# Editing a minibinder against a MazZ domain protein

The target is a dATP/dGTP diphosphohydrolase MazZ domain-containing protein from Gammaproteobacteria.

Target sequence: MMREDTYPGLEADDFGGMTPIGNTIRDAWAFGLLPEGETCGGWTLRALQRVHEQVVAVWEDCEYDTARLPAEWRAAHERIHMAAIARALELGWKPEERELPPVPKPGGRD

Starting binder sequence: SEERIRQLSELESIENLAEKLTAKTGRRRRRRPNDPNDPKVRRMVEALEFLQSLVEIAFPSGEAEKIQRKIRKALKILRQ

Every structure and effect described here comes from a computer prediction rather than a measurement.

## Arg6 to Gln, Leu51 to Arg, Leu54 to Ile

Do these binder edits enhance predicted affinity over the starting design, our first template?

No, it is greatly diminished. In the template, Leu51 rests on target His52 and Leu54 on target Leu45 and Gln49, while Arg6 lies near the like-charged target Arg46. The variant has no reliable pose. Charge at 51 or altered branching at 54 may spoil the packing.

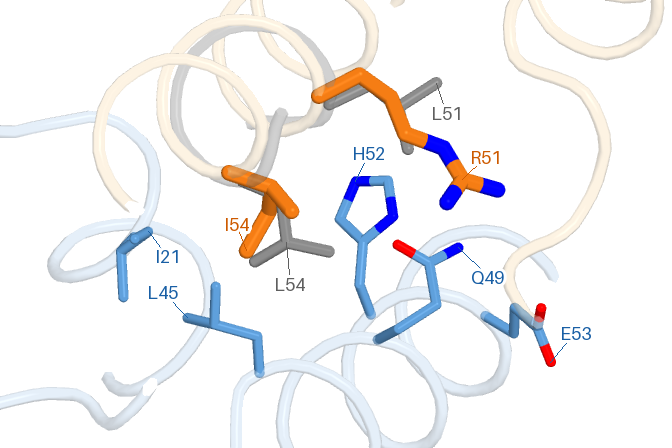
Leu54 to Ile and Leu51 to Arg near target Leu45, Gln49 and His52, with old side chains gray, new ones orange and target residues blue. In every panel, a dashed line is a polar contact in that particular model; the description keeps to bonds found in a majority of the models.

## Gln7 to Met, Arg43 to Lys, Ser53 to Arg

Is this variant expected to bind better or worse than the template?

Worse; predicted binding drops. Lys43 keeps contact with target Trp59 and Tyr64 but trades a hydrogen bond to Thr66 for a salt bridge to Asp27. Met7 reaches target Gln49, and position 53 stays on target Ile21. The binder shifts and loses salt bridges to target Arg50 and Glu60, which may outweigh its gains.

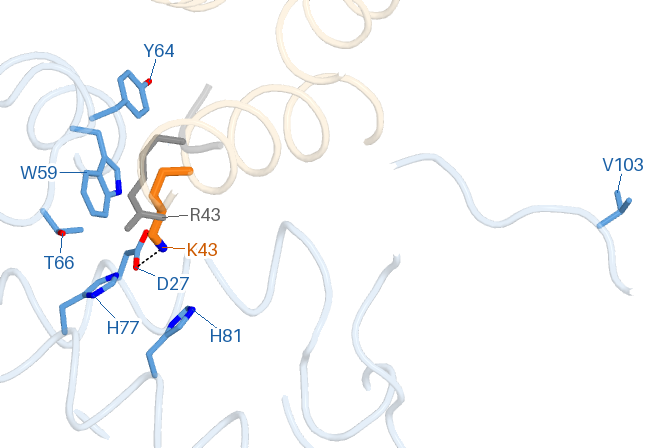
Arg43 to Lys among target Asp27, Trp59, Tyr64 and Thr66.

## Arg43 to Leu, Leu51 to Val, Ile57 to Leu

What happens to binding when these edits are introduced?

Predicted binding decreases sharply, and the binder cannot be placed with confidence. Leucine cannot replace Arg43's hydrogen bond to target Thr66. Valine may fall short of target His52, and reshaping Ile57 may disturb its fit against target Leu45. Any of these could contribute.

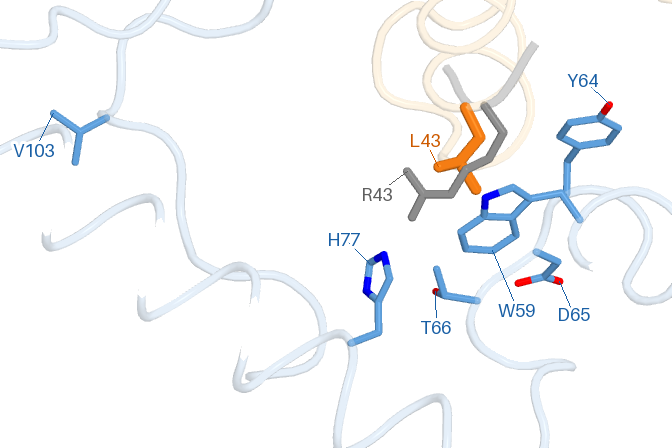
Arg43 to Leu beside target Trp59, Tyr64 and Thr66.

## Leu54 to Lys, Ile57 to Val

True or false: this pair of edits would boost affinity for the target.

False; modelled affinity goes far down, with no dependable pose. Both original side chains lie against target Leu45. Putting a charge beside that leucine while shortening its other partner plausibly breaks up a hydrophobic patch.

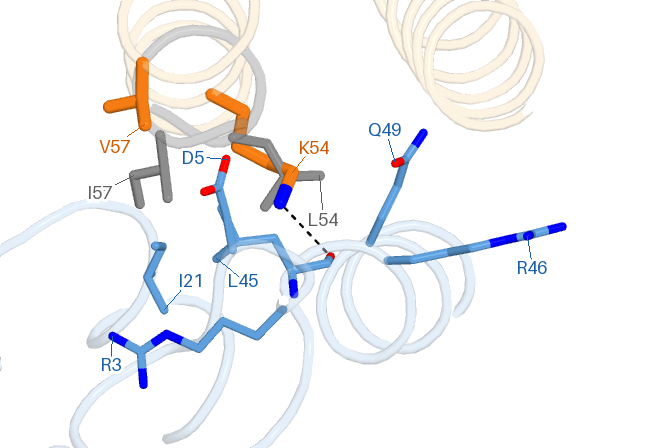
Leu54 to Lys and Ile57 to Val near target Ile21, Leu45 and Gln49.

## Ile14 to Leu, Arg42 to Thr

Do these edits strengthen or weaken the complex?

They weaken the predicted complex severely, leaving its arrangement uncertain. In the template, Ile14 only grazes target Gln49 and Arg42 has no consistent partner, so the contacts do not explain the loss.

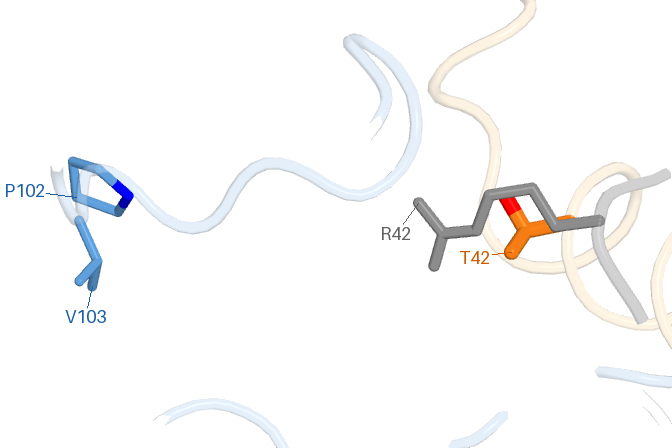
Arg42 to Thr with target Pro102 and Val103.

## Glu3 to Arg, Lys40 to Val, Leu75 to Lys

Does this variant show enhanced affinity over the template?

Yes, predicted affinity is enhanced. Lys40 lay against target Glu63 and Tyr64, whereas Val40 meets Tyr64 and Asp65. A compact nonpolar group may suit the tyrosine ring in this target loop. Elsewhere, binder Phe50 gains target Gln49, and binder Glu46 no longer sits close to the like-charged target Asp27. Positions 3 and 75 make no lasting contact before or after, though their influence cannot be excluded. All three edits enter the template.

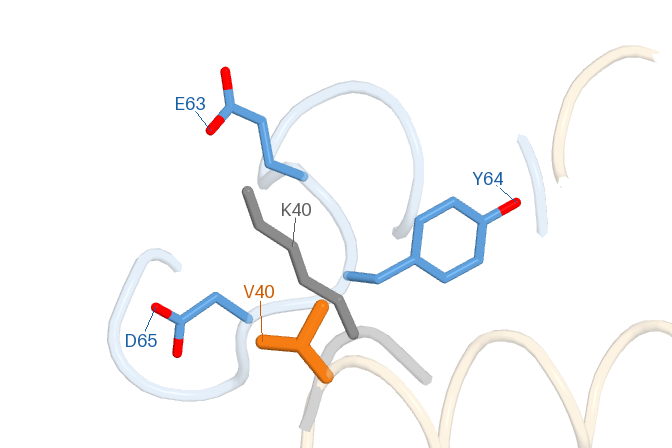
Lys40 to Val beside target Glu63, Tyr64 and Asp65.

## Gly26 to Arg, Arg43 to Gln

Would someone ordering this variant expect better or worse binding than the new template offers?

Better; computed binding improves. Gln43 gives up the hydrogen bond to target Thr66 but stays against Trp59 and Tyr64, suggesting that this aromatic pair needs no positive charge. The pose adjusts, and binder Ser13 gains a hydrogen bond to target Glu53. Position 26 remains without a steady partner. Both edits are carried forward, their separate effects unknown.

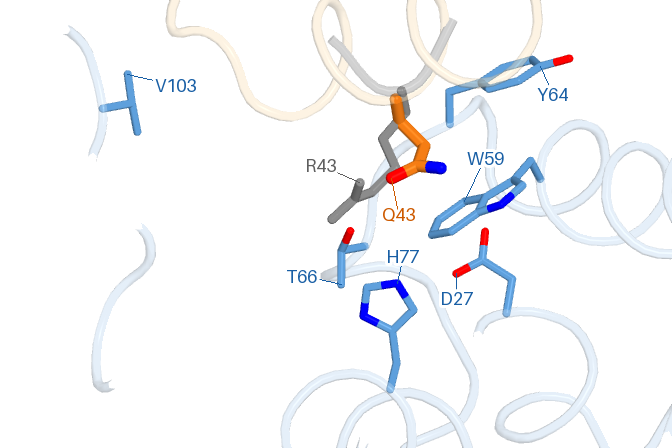
Arg43 to Gln near target Trp59, Tyr64 and Thr66.

## Ile14 to Asp, Leu21 to Phe

If these edits go into the template, how does binding respond?

Modelled binding decreases steeply. Position 14 still brushes target Gln49, and position 21 still meets target Tyr64. However, binder Lys24 loses that tyrosine, and the bond from binder Ser13 to target Glu53 disappears. The larger ring may crowd Lys24, or aspartate may unsettle the binder's first helix.

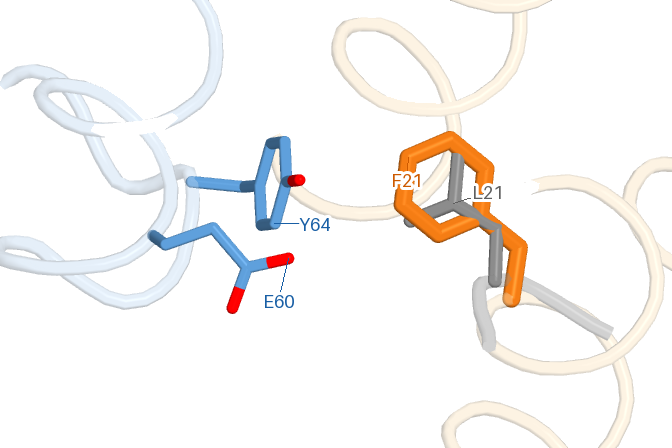
Leu21 to Phe beside target Glu60 and Tyr64.

## Ala47 to Gly, Phe50 to Ile, Ala58 to Asp

True or false: these edits would raise affinity.

False; predicted affinity falls a long way, and no trustworthy pose emerges. The template's Phe50 nestles among target Pro20, Ile21, Thr24, Leu48, Gln49 and His52, a pocket isoleucine probably fills poorly. Gly47 may also loosen the helix where alanine skimmed target His52, Val56 and Tyr64, and Asp58 would bring charge toward target Leu45.

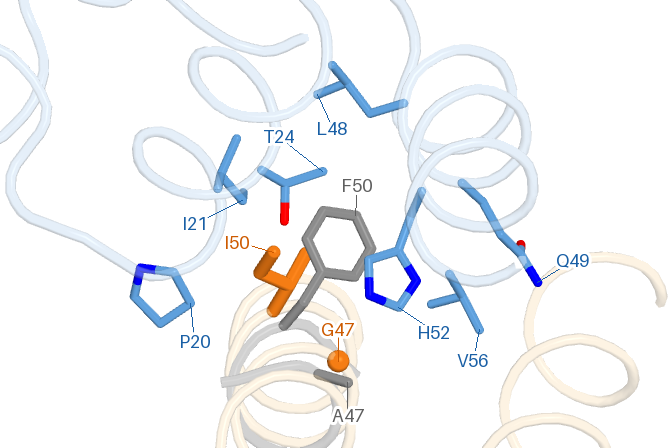
Phe50 to Ile and Ala47 to Gly, with the variant laid onto the template's pose, near target Ile21, Leu48, His52 and Val56.

## Leu17 to Met, Arg42 to Ile, Glu49 to Gln

Is the complex stronger or weaker with these edits?

It is predicted to be weaker. Met17 keeps target Val56 and adds Glu53, position 49 stays on target Pro20, and position 42 has no regular contact either way. The contacts offer no clear cause, but they show that touching more of the target need not help.

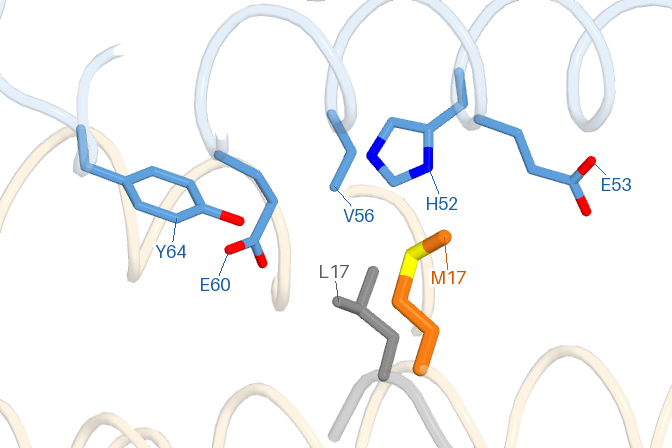
Leu17 to Met near target Glu53 and Val56.

## Pro39 to Met, Glu49 to Trp

Does this pair enhance affinity relative to the template?

No, computed affinity is much diminished, and the binder's placement becomes unreliable. Pro39 lightly touched target Tyr64, and Glu49 leaned on target Pro20. Tryptophan may be too bulky there, or losing proline may alter the beginning of the second helix.

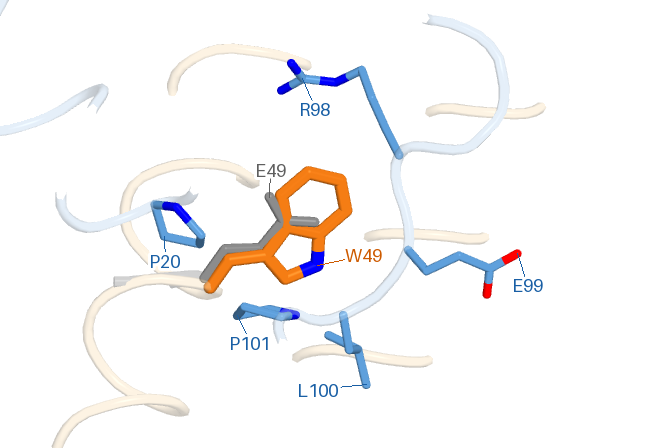
Glu49 to Trp with target Pro20, Arg98 and Pro101.

## Arg6 to Gln, Ser13 to Asn

Should this variant bind better or worse than the template?

Neither; predicted binding is about the same. Gln6 removes a positive charge near target Arg46, while Asn13 loses serine's hydrogen bond to target Glu53. The pose moves, and binder Lys24 loses a salt bridge to target Glu60. Relieved repulsion may offset the lost bonds. The template stays unchanged.

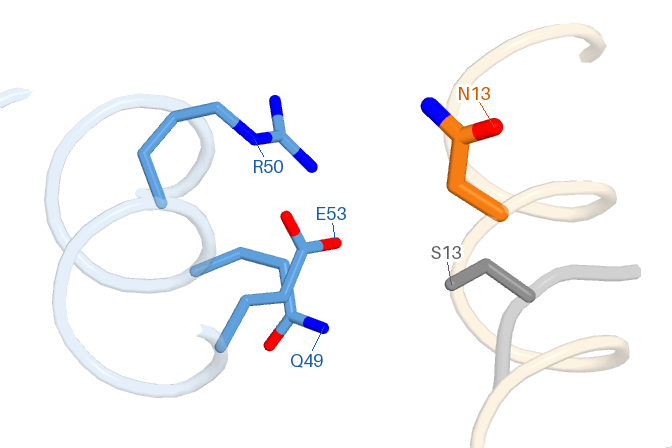
Ser13 to Asn near target Gln49, Arg50 and Glu53.

## Leu17 to Thr, Leu21 to Ala, Ala58 to Gly

What becomes of binding with these three edits?

Predicted binding decreases greatly, with no convincing pose. The leucines covered target Val56 and Tyr64, respectively, and Ala58 just reached target Leu45. Each replacement removes nonpolar surface, which probably costs packing and may also destabilize the binder's fold.

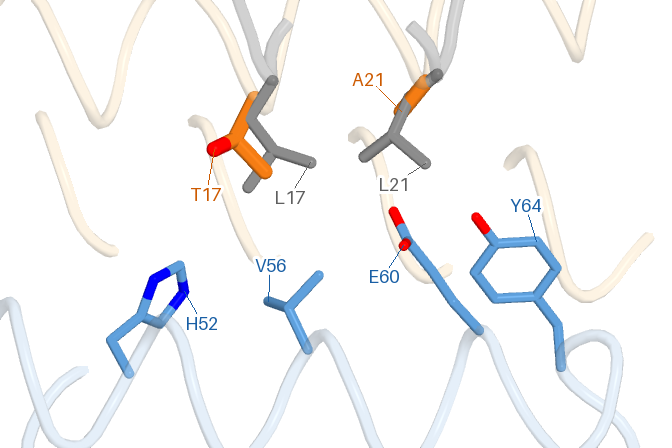
Leu17 to Thr and Leu21 to Ala near target Val56, Glu60 and Tyr64.

## Arg3 to Asn, Arg42 to His, Phe50 to His

True or false: this variant would have higher affinity than the template.

False; expected affinity drops sharply, and the pose is unresolved. Arg3 had only a glancing contact with target Asp5, and Arg42 no stable one, so suspicion falls on position 50. Histidine is aromatic but smaller and more polar than phenylalanine, probably a poor match for target Ile21 and Leu48.

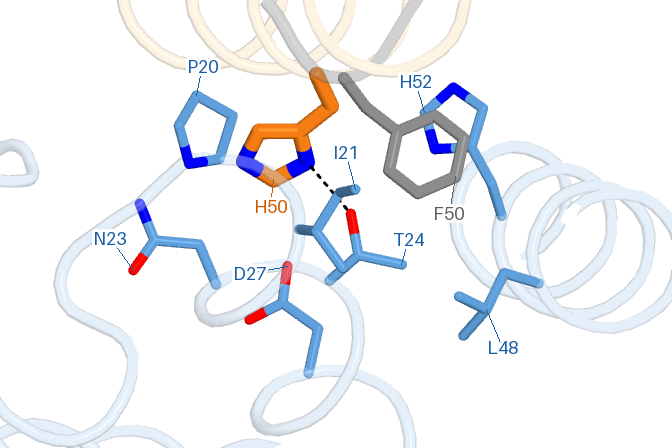
Phe50 to His among target Pro20, Ile21, Thr24, Leu48 and His52.

## Ala47 to Gln, Gln52 to Glu, Ser53 to Ala

Does this combination strengthen or weaken the complex?

It strengthens the modelled complex. Where alanine scarcely reached the target, Gln47 hydrogen-bonds to target His52 and lies against Val56, Trp59 and Tyr64. It appears to fill spare room while giving its amide a partner. Binder position 53 stays on target Pro20, with alanine perhaps steadying the helix, and binder position 52 still has no persistent contact. Although no edit is isolated, all three join the template.

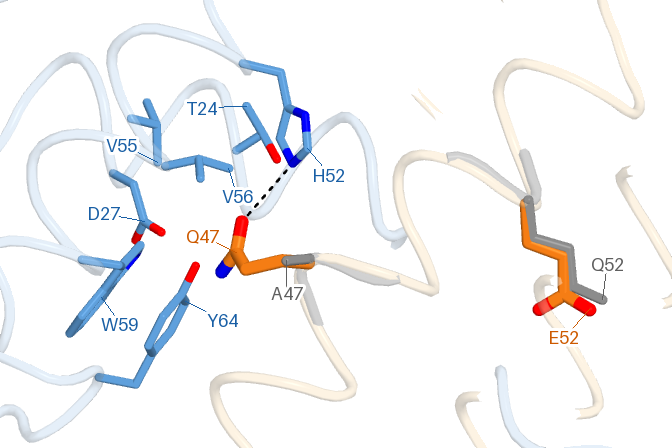
Ala47 to Gln and Gln52 to Glu, with target His52, Val56, Trp59 and Tyr64.

## Ser13 to Glu, Gln43 to His

Is affinity enhanced over the updated template?

No, predicted affinity is diminished. In this template Gln43 both touches and hydrogen-bonds to target Trp59, whereas His43 retains only target Tyr64. Glu13 replaces serine's faint contacts with salt bridges to target Arg46 and Arg50. The binder shifts, however, parting its Leu17 from target Val56 and its Lys20 from target Glu60. The new charge pairs apparently fail to compensate.

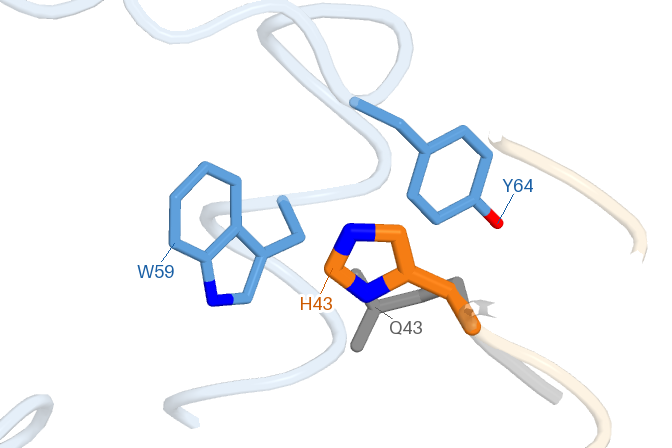
Gln43 to His beside target Trp59 and Tyr64, with the old binder laid onto the new pose.

## Gln43 to Val, Ala53 to Ile, Phe59 to Leu

As a candidate to order, does this variant promise better or worse binding?

Worse; computed binding drops. Val43 still meets target Trp59 and Tyr64 but cannot form the hydrogen bond, and Leu59 loses phenylalanine's contact with target Met2. Ile53 adds target Ile21 to Pro20, yet binder Leu54 comes away from target Leu45. The cost may be spread across these sites.

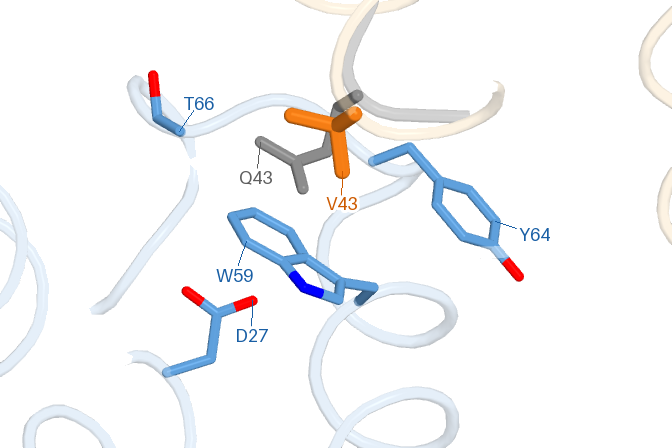
Gln43 to Val near target Asp27, Trp59 and Tyr64.

## Ser13 to Glu, Glu49 to Asp, Leu51 to Phe

What happens to binding once these edits are made?

It is predicted to decrease. This time Glu13 sits near target Glu53, where like charges may repel, so its partners evidently depend on context. Asp49 and Phe51 keep their predecessors' contacts with target Pro20 and His52. Binder Leu17 loses target Val56, as in the other Glu13 variant, suggesting a shared cost.

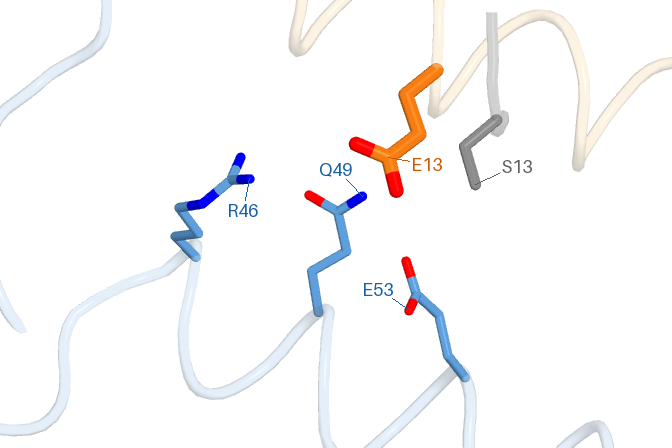
Ser13 to Glu near target Arg46, Gln49 and Glu53.

## The resulting design and what this target wants

The best design is the template formed with Ala47 to Gln, Gln52 to Glu and Ser53 to Ala. It also carries Glu3 to Arg, Gly26 to Arg, Lys40 to Val, Arg43 to Gln and Leu75 to Lys. It is predicted to bind far better than the starting design, with a confidently modelled interface.

Final binder sequence: SERRIRQLSELESIENLAEKLTAKTRRRRRRRPNDPNDPVVRQMVEQLEFLEALVEIAFPSGEAEKIQRKIRKAKKILRQ

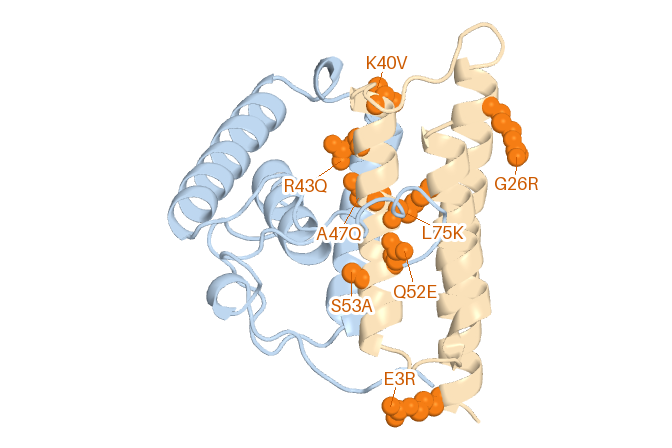
The whole final complex, with the target pale blue, the binder pale orange and side chains that differ from the start as orange spheres.

The predictions favor a hydrophobic face on the binder's second helix: Phe50 in the pocket around target Ile21 and Leu48, Leu51 on target His52, and Leu54 and Ile57 on target Leu45. Just beyond, binder Phe59 covers target Met2.

Around target Trp59 and Tyr64, they favor a compact Val40 and neutral glutamines at binder positions 43 and 47, which combine packing with hydrogen bonds to target Trp59 and His52. The first helix contributes Leu17 on target Val56 and Leu21 on target Tyr64, plus salt bridges from Glu10 to target Arg46 and from Lys20 to target Glu60.

They disfavor variants that shrink these hydrophobic side chains or give them a charge, add bulk at binder position 21, 49 or 53, or put an acid at 13 or 14. New salt bridges do not rescue variants that lose established contacts. Because the edits come in groups, each preference at a single position remains an inference.